# A two-helix minibinder against a Planctomycetota protein

The surface this binder covers is a patchwork of helices, strands and loops, with hydrophobic side chains lying among charged ones. It belongs to a putative phage-associated protein from Planctomycetota, and the sequence may represent a single domain.

Target: MRFRFDFEKTVQAAAVLLHHDEKRMSRLRLLKLLYIADRELLIESARTITGDHAYAMKNGPVLTQIYDLIKGEGSRAGEWDDFIHSDGYRVELKQEPGRSQLSKQEVEKLIQVAERFRNWDDFEISEYTHGFAEWKNNFHGDETMRIPWDEVLRAENKGELIAIAEKNSETSRYLDDLFGP

Starting binder, 71 residues: MSEEEEEFLQEAFAFLMQILFDMQMDVFKKAEKGNHPPVSGLRIILNRFEEQFDELLKEFRRRRRERRRRR

Predicted complex (target, then binder):
């Protein structure tokens, strides 16, 4: 299953997390917290917040379209930087994107994740994500593998949500094709 | 190790962790775009650095934890 990347939701989700860290954190930390939020919402509601896809990297799963935006790559990277600016290895919230694209459930999930990991450093968060079965199954050291979202649902005994999640991913892509980028 | 030295080392490890993360992503992105040689050699070298970094970080965190228990 492949969700459509939602730029507007992603900027707003990142801003929620940044507010809980004095508007500033490492790019690694931001990526890990967003992955955890996407993962938890998927196992609860059969959809992610960001619509990104992840790869199994040394420090855990990495959401790669968001990483590209942070690095200044892609057609909307300038727009991303206006809200969330890179300063060395850190990112900083420069402009408020609001929360209008996020549901109440999504905001609550982001706050829960931010609060849970408030006192965790980047190493501890990365080690936490090494415990995910989808990472263990796809991390090989000499090759970087994409993490399938349905593997997350199976690993969490949520196989009944796979059909719903697949339908949600198809609906998102259909609407994108109909209305364009 | 003083509190000031501990804080400096913690910042240095956090910084190095970010650099290594970015290097792993750079190698991945070059391989994904089909820029293969000498990507496998760079990956091996990078993985060895990551292993040594992980061991040093574990030891630093262990010593910091033990010191804070003795206060």
């Amino acid at each position: 299953m492949r969700f459509r990347f939602d730029f507007e939701k992603t900027v707003q989700a990142a801003a929620v997390l940044l507010h809980h860290d004095e508007k500033r954190m490492s790019r690694l930390r931001l990526l890990k917290l967003l992955y955890i939020a996407d993962r938890e919402l998927l196992i609860e509601s059969a959809r992610t917040i960001t619509g990104d896809h992840a790869y199994a990297m040394k420090n855990g799963p990495v959401l790669t379209q968001i990483y590209d935006l942070i690095k200044g790559e892609g057609s909307r990277a300038g727009e991303w930087d206006d809200f969330i600016h890179s300063d060395g290895y850190r990112v900083e919230l420069k402009q408020e994107p609001g929360r209008s694209q996020l549901s109440k459930q999504e905001v609550e999930k982001l706050i829960q994740v931010a609060e849970r990991f408030r006192n965790w450093d980047d190493f501890e968060i990365s080690e936490y994500t090494h415990g995910f079965a989808e990472w263990k199954n796809n991390f090989h050291g000499d090759e970087t593998m994409r993490i399938p979202w349905d593997e997350v649902l199976r690993a969490e005994n949520k196989g009944e949500l796979i059909a719903i999640a697949e339908k949600n991913s198809e609906t998102s892509r259909y609407l994108d094709d109909l209305f364009g980028p | 190790m003083s509190e000031e030295e501990e804080e400096f080392l913690q910042e240095a490890f956090a910084f190095l962790m970010q650099i290594l993360f970015d290097m792993q992503m750079d190698v991945f992105k070059k391989a994904e775009k089909g820029n293969h040689p000498p990507v496998s050699g760079l990956r091996i070298i990078l993985n060895r650095f990551e292993e040594q970094f992980d061991e040093l970080l574990k030891e630093f965190r262990r010593r910091r934890r033990e010191r804070r228990r003795r206060r």

All structures and binding effects here are computed, and only experiments could confirm them.

Initially, binder helix 1 lays M17, F21 and M25 across a hydrophobic stretch that includes the target's L28, V62 and Y67. Helix 2 reaches the target's K58, F123 and G141–D142 loop. Mutations are always in the binder, and each variant is compared with the template, the best design so far.

## Helix 1 near the target's D122 and F123

What does A14I do? It is predicted to boost binding. Alanine makes no steady contact, whereas isoleucine packs against the target's D122 and F123, probably filling space that a methyl group cannot. Nearby, binder Q10 gains a hydrogen bond to target D121. This variant becomes the template.

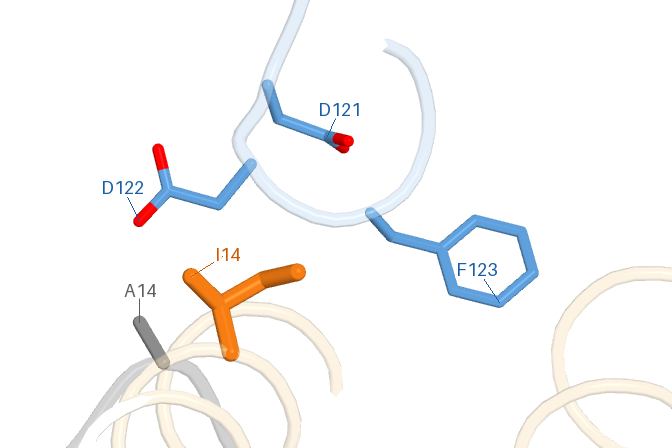
A14I beside target D121, D122 and F123, with the old side chain gray, the new one orange and target residues blue. Each close-up shows one of several predicted models, with close polar atoms joined by dashes; the text goes by what most predictions agree on, which may be fewer bonds.

How does M17A+Q18N+E32L fare? It underperforms in silico. Binder M17 touches the target's L28, D122 and F123, but alanine reaches only F123. N18 preserves the hydrogen bond to target D122, while L32 gives up a marginal contact with target Y55. Lost packing at 17 is a plausible cause, though the mutations are not separated.

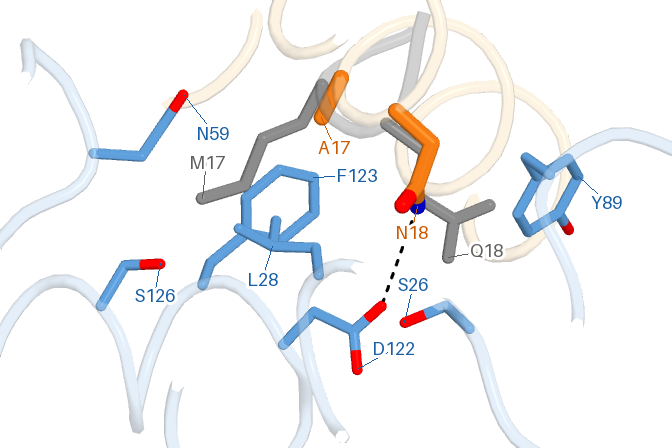
Q18N and M17A near target L28, Y89, D122 and F123.

## Contacts along both helices

What follows from D26E+N47Y+E50L? Predicted binding falls sharply, and no reliable complex emerges. In the template, binder D26 bonds with the target's Y67 and K71, N47 hydrogen-bonds to the backbone of target G141, and E50 lies against target K58. Altering these polar side chains together may be too disruptive, but no culprit can be identified.

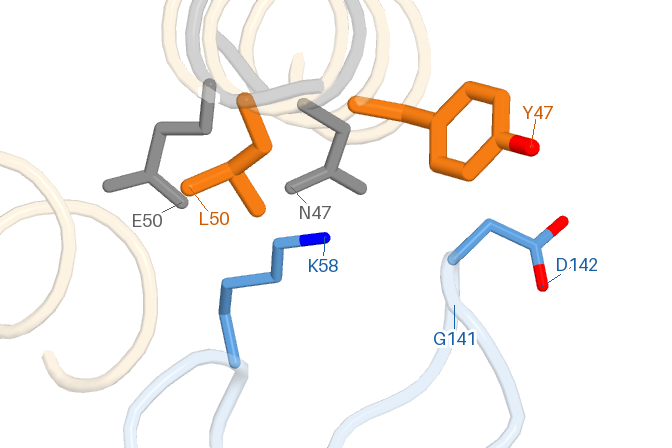
N47Y and E50L near target K58, G141 and D142.

How does F28M+E32M+R43D compare? It is a poorer predicted binder. Binder M28 retains the target's M57 and T144 but loses Y55, which M32 now covers. On helix 2, R43's hydrogen bond to the backbone of target D142 disappears. Aspartate is short and negative, so it probably suits that acidic loop less well.

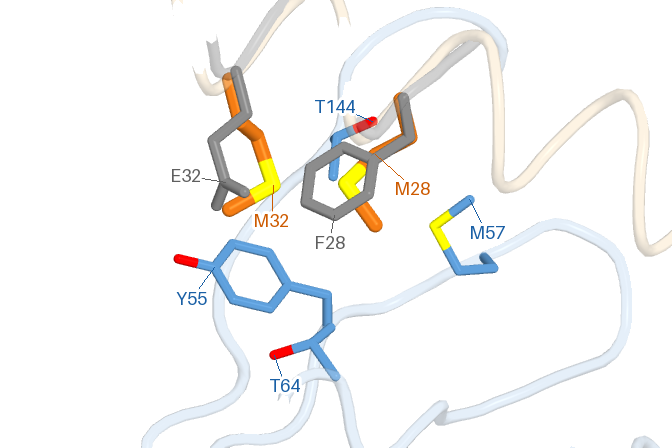
F28M and E32M near target Y55, M57 and T144.

What about F21Y+M25L+R61F? The combination is predicted to be strongly deleterious, leaving the binder's placement uncertain. Binder F21 normally sits against the target's L28, L31 and V62, and M25 against M57, V62 and Y67. A hydroxyl or a branched chain might fit badly in this hydrophobic center. Phenylalanine also cannot make R61's salt bridges to target D121 and E124.

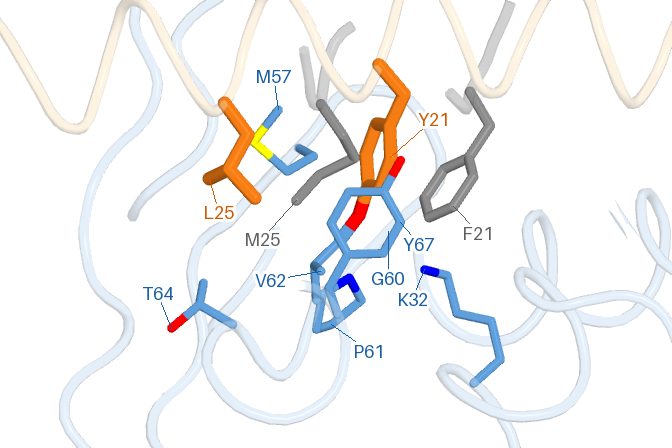
F21Y and M25L near target M57, V62 and Y67.

What is the effect of F28L+L57E? It is predicted to diminish binding greatly, and the model settles on no trustworthy arrangement. The mutations remove binder F28's ring from the target's Y55, M57 and T144, and introduce a charge where L57 meets target F123. The acidic neighbors of F123 could repel glutamate, although either mutation may contribute.

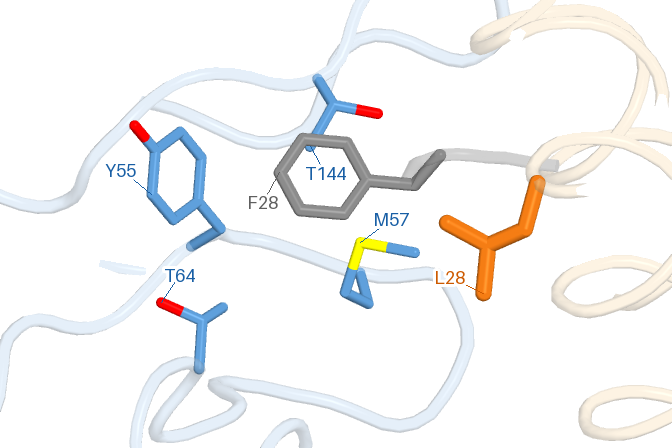
F28L laid onto the template's pose, near target Y55, M57, T64 and T144.

Where does K29Y+F49L+L57Y rank? It outperforms the template in silico and replaces it. Binder K29 offers a salt bridge to target D68; tyrosine hydrogen-bonds to that residue and also packs against it and the target's Y55, M57 and T64. Binder Y57 keeps the contact with target F123, and position 49 stays out of contact. Y29's broader footprint is the likeliest, though unproven, explanation. The gain comes despite binder D26 losing its bonds.

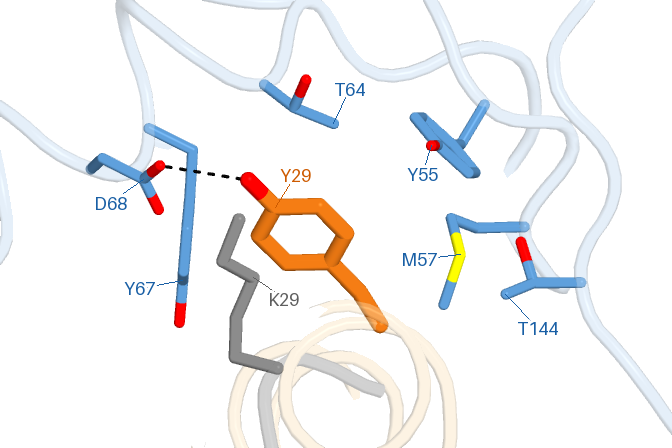
K29Y among target Y55, M57, T64 and D68.

## Around the middle of helix 1

How does M17K+S40R perform? It is predicted to diminish binding. Binder K17 still touches target F123 and gains a hydrogen bond to N59, but loses methionine's packing on L28 and D122. Position 40 makes no steady contact before or after. The new bond seemingly fails to repay the lost packing.

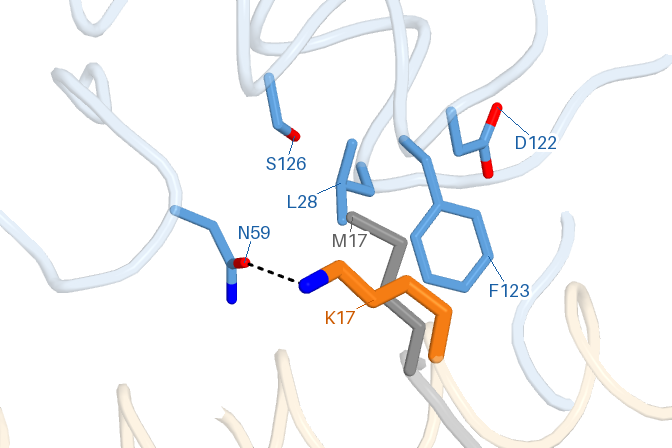
M17K near target L28, N59, D122 and F123.

What happens with Q18M? The result is a poorer predicted binder. Glutamine touches target Y89 and hydrogen-bonds to D122; methionine gives up the bond and spreads over S26, Y89 and R90. Binder F13 and I14 also lose their hold on target F123, suggesting a small, costly shift of the helix.

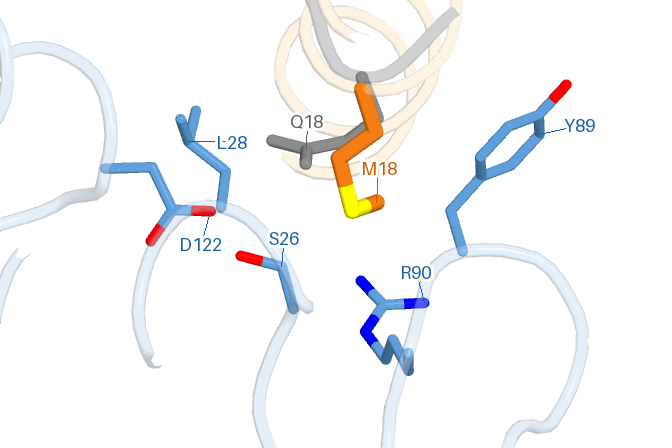
Q18M near target S26, Y89, R90 and D122.

And Q18L? This mutation is predicted to be neutral, so the template stays. Leucine also forfeits the bond to target D122, but packs on the target's S26, L28 and Y89 without costing the F123 contacts. The hydrogen bond therefore appears replaceable, provided the surrounding packing survives.

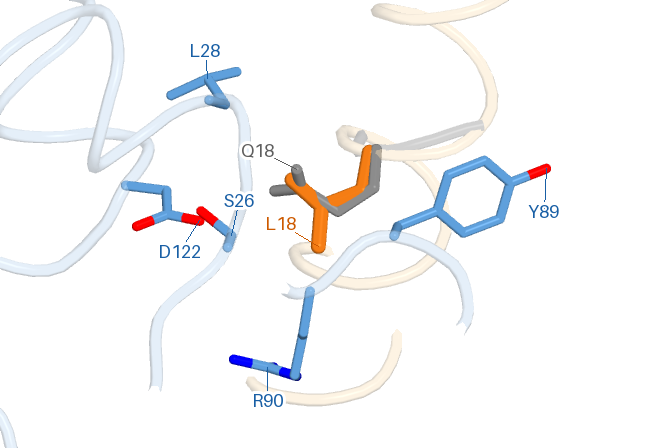
Q18L near target S26, L28, Y89 and D122.

What comes of M17K+R61K+R67S? It underperforms in silico. Binder K17 again exchanges the target's L28 and D122 for a hydrogen bond to N59. Binder R61 has no steady contact in this template, and K61 only grazes target D121 and E124. Position 67 touches nothing either way, so suspicion falls mainly on 17.

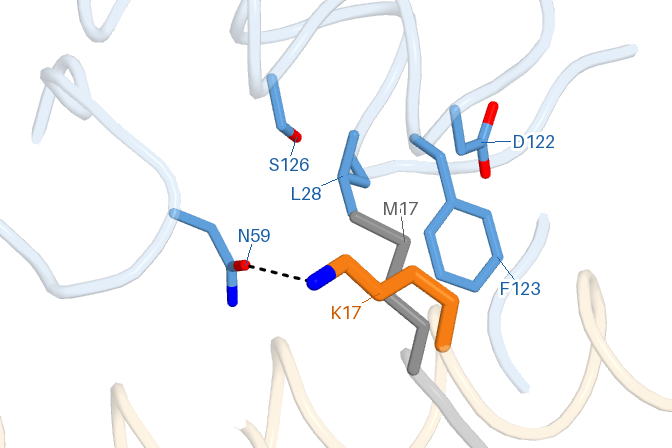
M17K beside target L28, N59, D122 and F123.

How does Q18N+S40R measure up? It is a better predicted binder and becomes the template. The shorter N18 keeps both the packing on target Y89 and the hydrogen bond to D122, while R40 forms no steady contact. The contacts do not explain the gain, and each mutation has also appeared in a poorer variant, so neither earns sole credit.

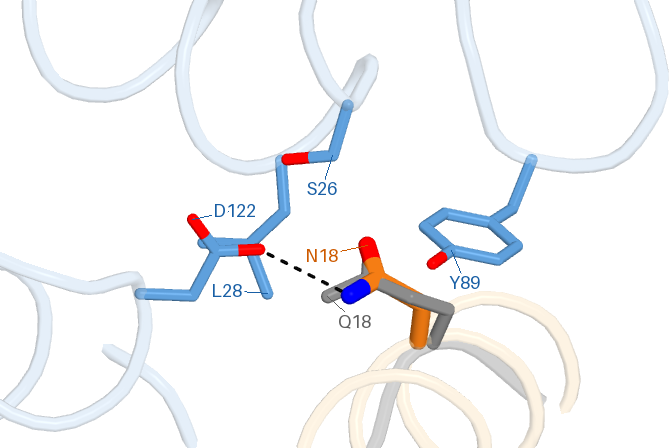
Q18N near target Y89 and D122.

Does L16I matter? Predicted binding is essentially unchanged, and the mutation is not kept. Neither isomer steadily touches the target, which probably explains the indifference.

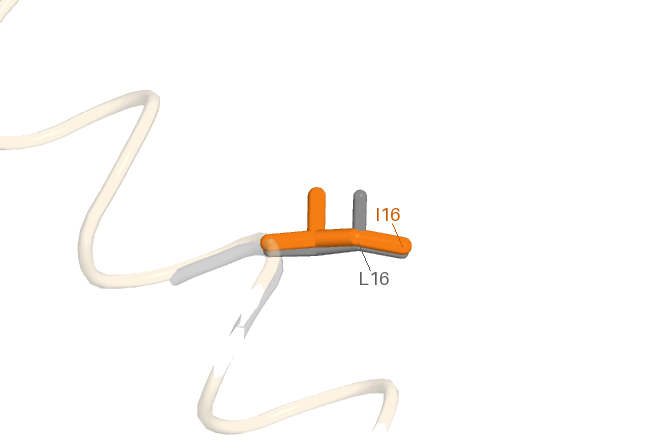
L16I, with no target residue close enough to be drawn.

What does M17K+R43M do? The pair is predicted to be neutral and is not carried forward. This time binder K17 packs on the target's L28 as well as F123, presumably through its hydrocarbon stem. Binder M43 loses the backbone bond to target D142 and only brushes M57, G141 and T144. Retaining L28 may be what makes lysine tolerable here.

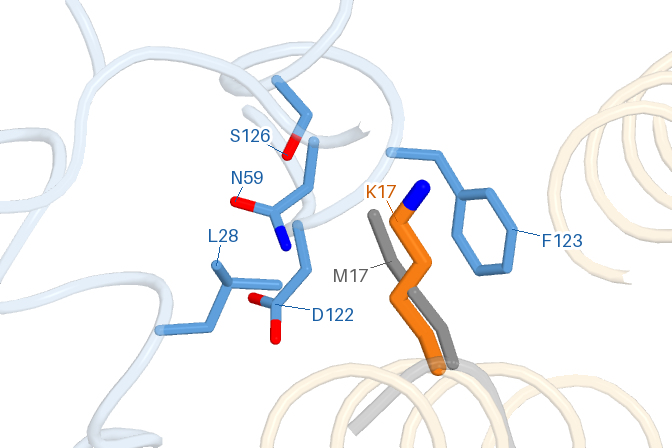
M17K with target L28, N59, D122 and F123.

How does N18V+F21I turn out? It underperforms severely in silico, with no dependable binding geometry. Valine cannot form N18's hydrogen bond to target D122, and isoleucine lacks the ring with which F21 spans the target's L28, L31, V62 and Y67. Both replacements are also beta-branched, which tends to disfavor helices. Their separate effects are unknown.

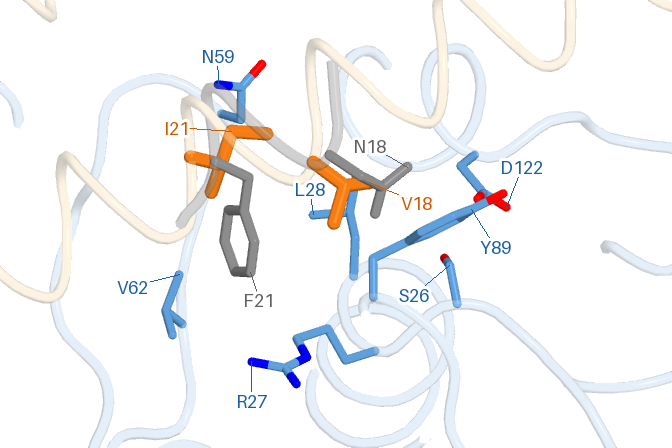
F21I and N18V near target L28, V62, Y89 and D122.

## Around the target's K58 and F123

What is the effect of E11D+N47L+F53A? Together they are predicted to be deleterious. Binder D11 loses a faint contact with target R90, and L47 trades the backbone bond to target G141 for packing on G141 and K58. Alanine removes F53's contact with target F123, and binder F13 and I14 lose that ring too. Uncovering F123 may account for much of the decline.

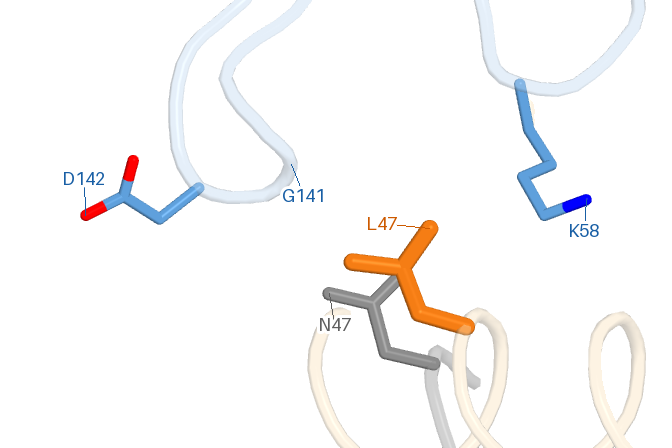
N47L near target K58, G141 and D142.

What does M17K do alone? It is predicted to diminish binding sharply. Binder K17 keeps target F123 and bonds to N59, while giving up L28 and D122. Farther along, binder F28 loses its packing on target E143 and T144. With the mutation isolated, methionine is clearly preferred in this template, probably because it fills the space beside target L28 without bringing a charge.

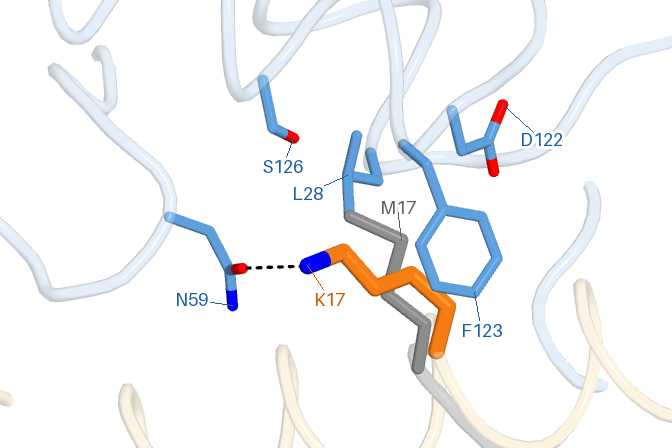
M17K amid target L28, N59, D122 and F123.

How does L42A+E51D+F53N compare? It is a poorer predicted binder. Position 42 makes no steady contact in either form. Binder D51 gains a salt bridge to target K58, but D54 loses its own, so the lysine merely changes partners. Binder N53 hardly reaches target F123, again suggesting that the aromatic contact is useful.

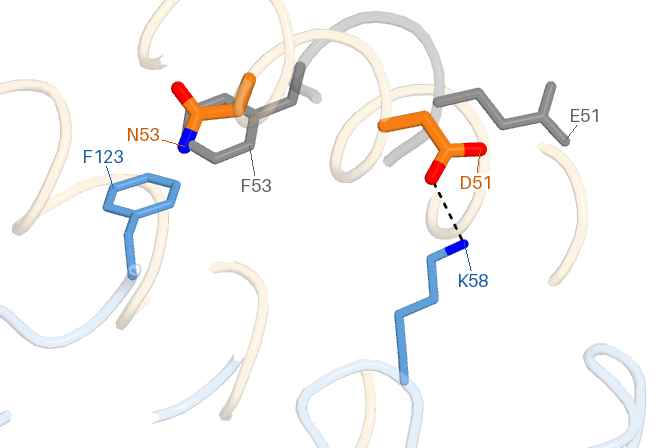
F53N and E51D near target F123 and K58.

## The whole interface

The best design carries A14I+Q18N+K29Y+S40R+F49L+L57Y. It is a far better predicted binder than the start, and its interface is modelled with confidence.

Final binder: MSEEEEEFLQEAFIFLMNILFDMQMDVFYKAEKGNHPPVRGLRIILNRLEEQFDELYKEFRRRRRERRRRR

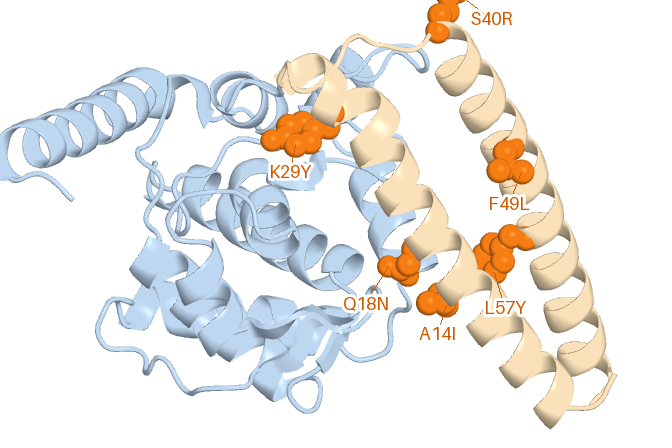
The final complex, with the target pale blue, the binder pale orange and side chains that differ from the start as orange spheres.

The predictions favor a hydrophobic center, with binder M17 against the target's L28 and F123, and F21 and M25 over V62 and Y67. They also favor surrounding target F123 with bulky side chains, here binder F13, I14, M17, F53 and Y57. Toward the far end of helix 1, the preferred design has aromatics: F28 against the target's D142–T144 loop, and Y29 combining packing with a hydrogen bond to target D68.

Polar partners complete the modelled interface. Binder N18 bonds to target D122, although leucine matches glutamine at that position. Binder D22 pairs with target R27, D54 with K58, and K30 and K33 with D68 and E73, while R43 and N47 bond to the backbone of the target's G141–D142 loop.

The predictions argue most directly against lysine at 17 and methionine at 18. More tentatively, because these mutations came in groups, they discourage replacing F21, shrinking F28 or F53, and placing acids at 43 or 57. On this surface, a new polar bond seems a poor exchange for established hydrophobic packing.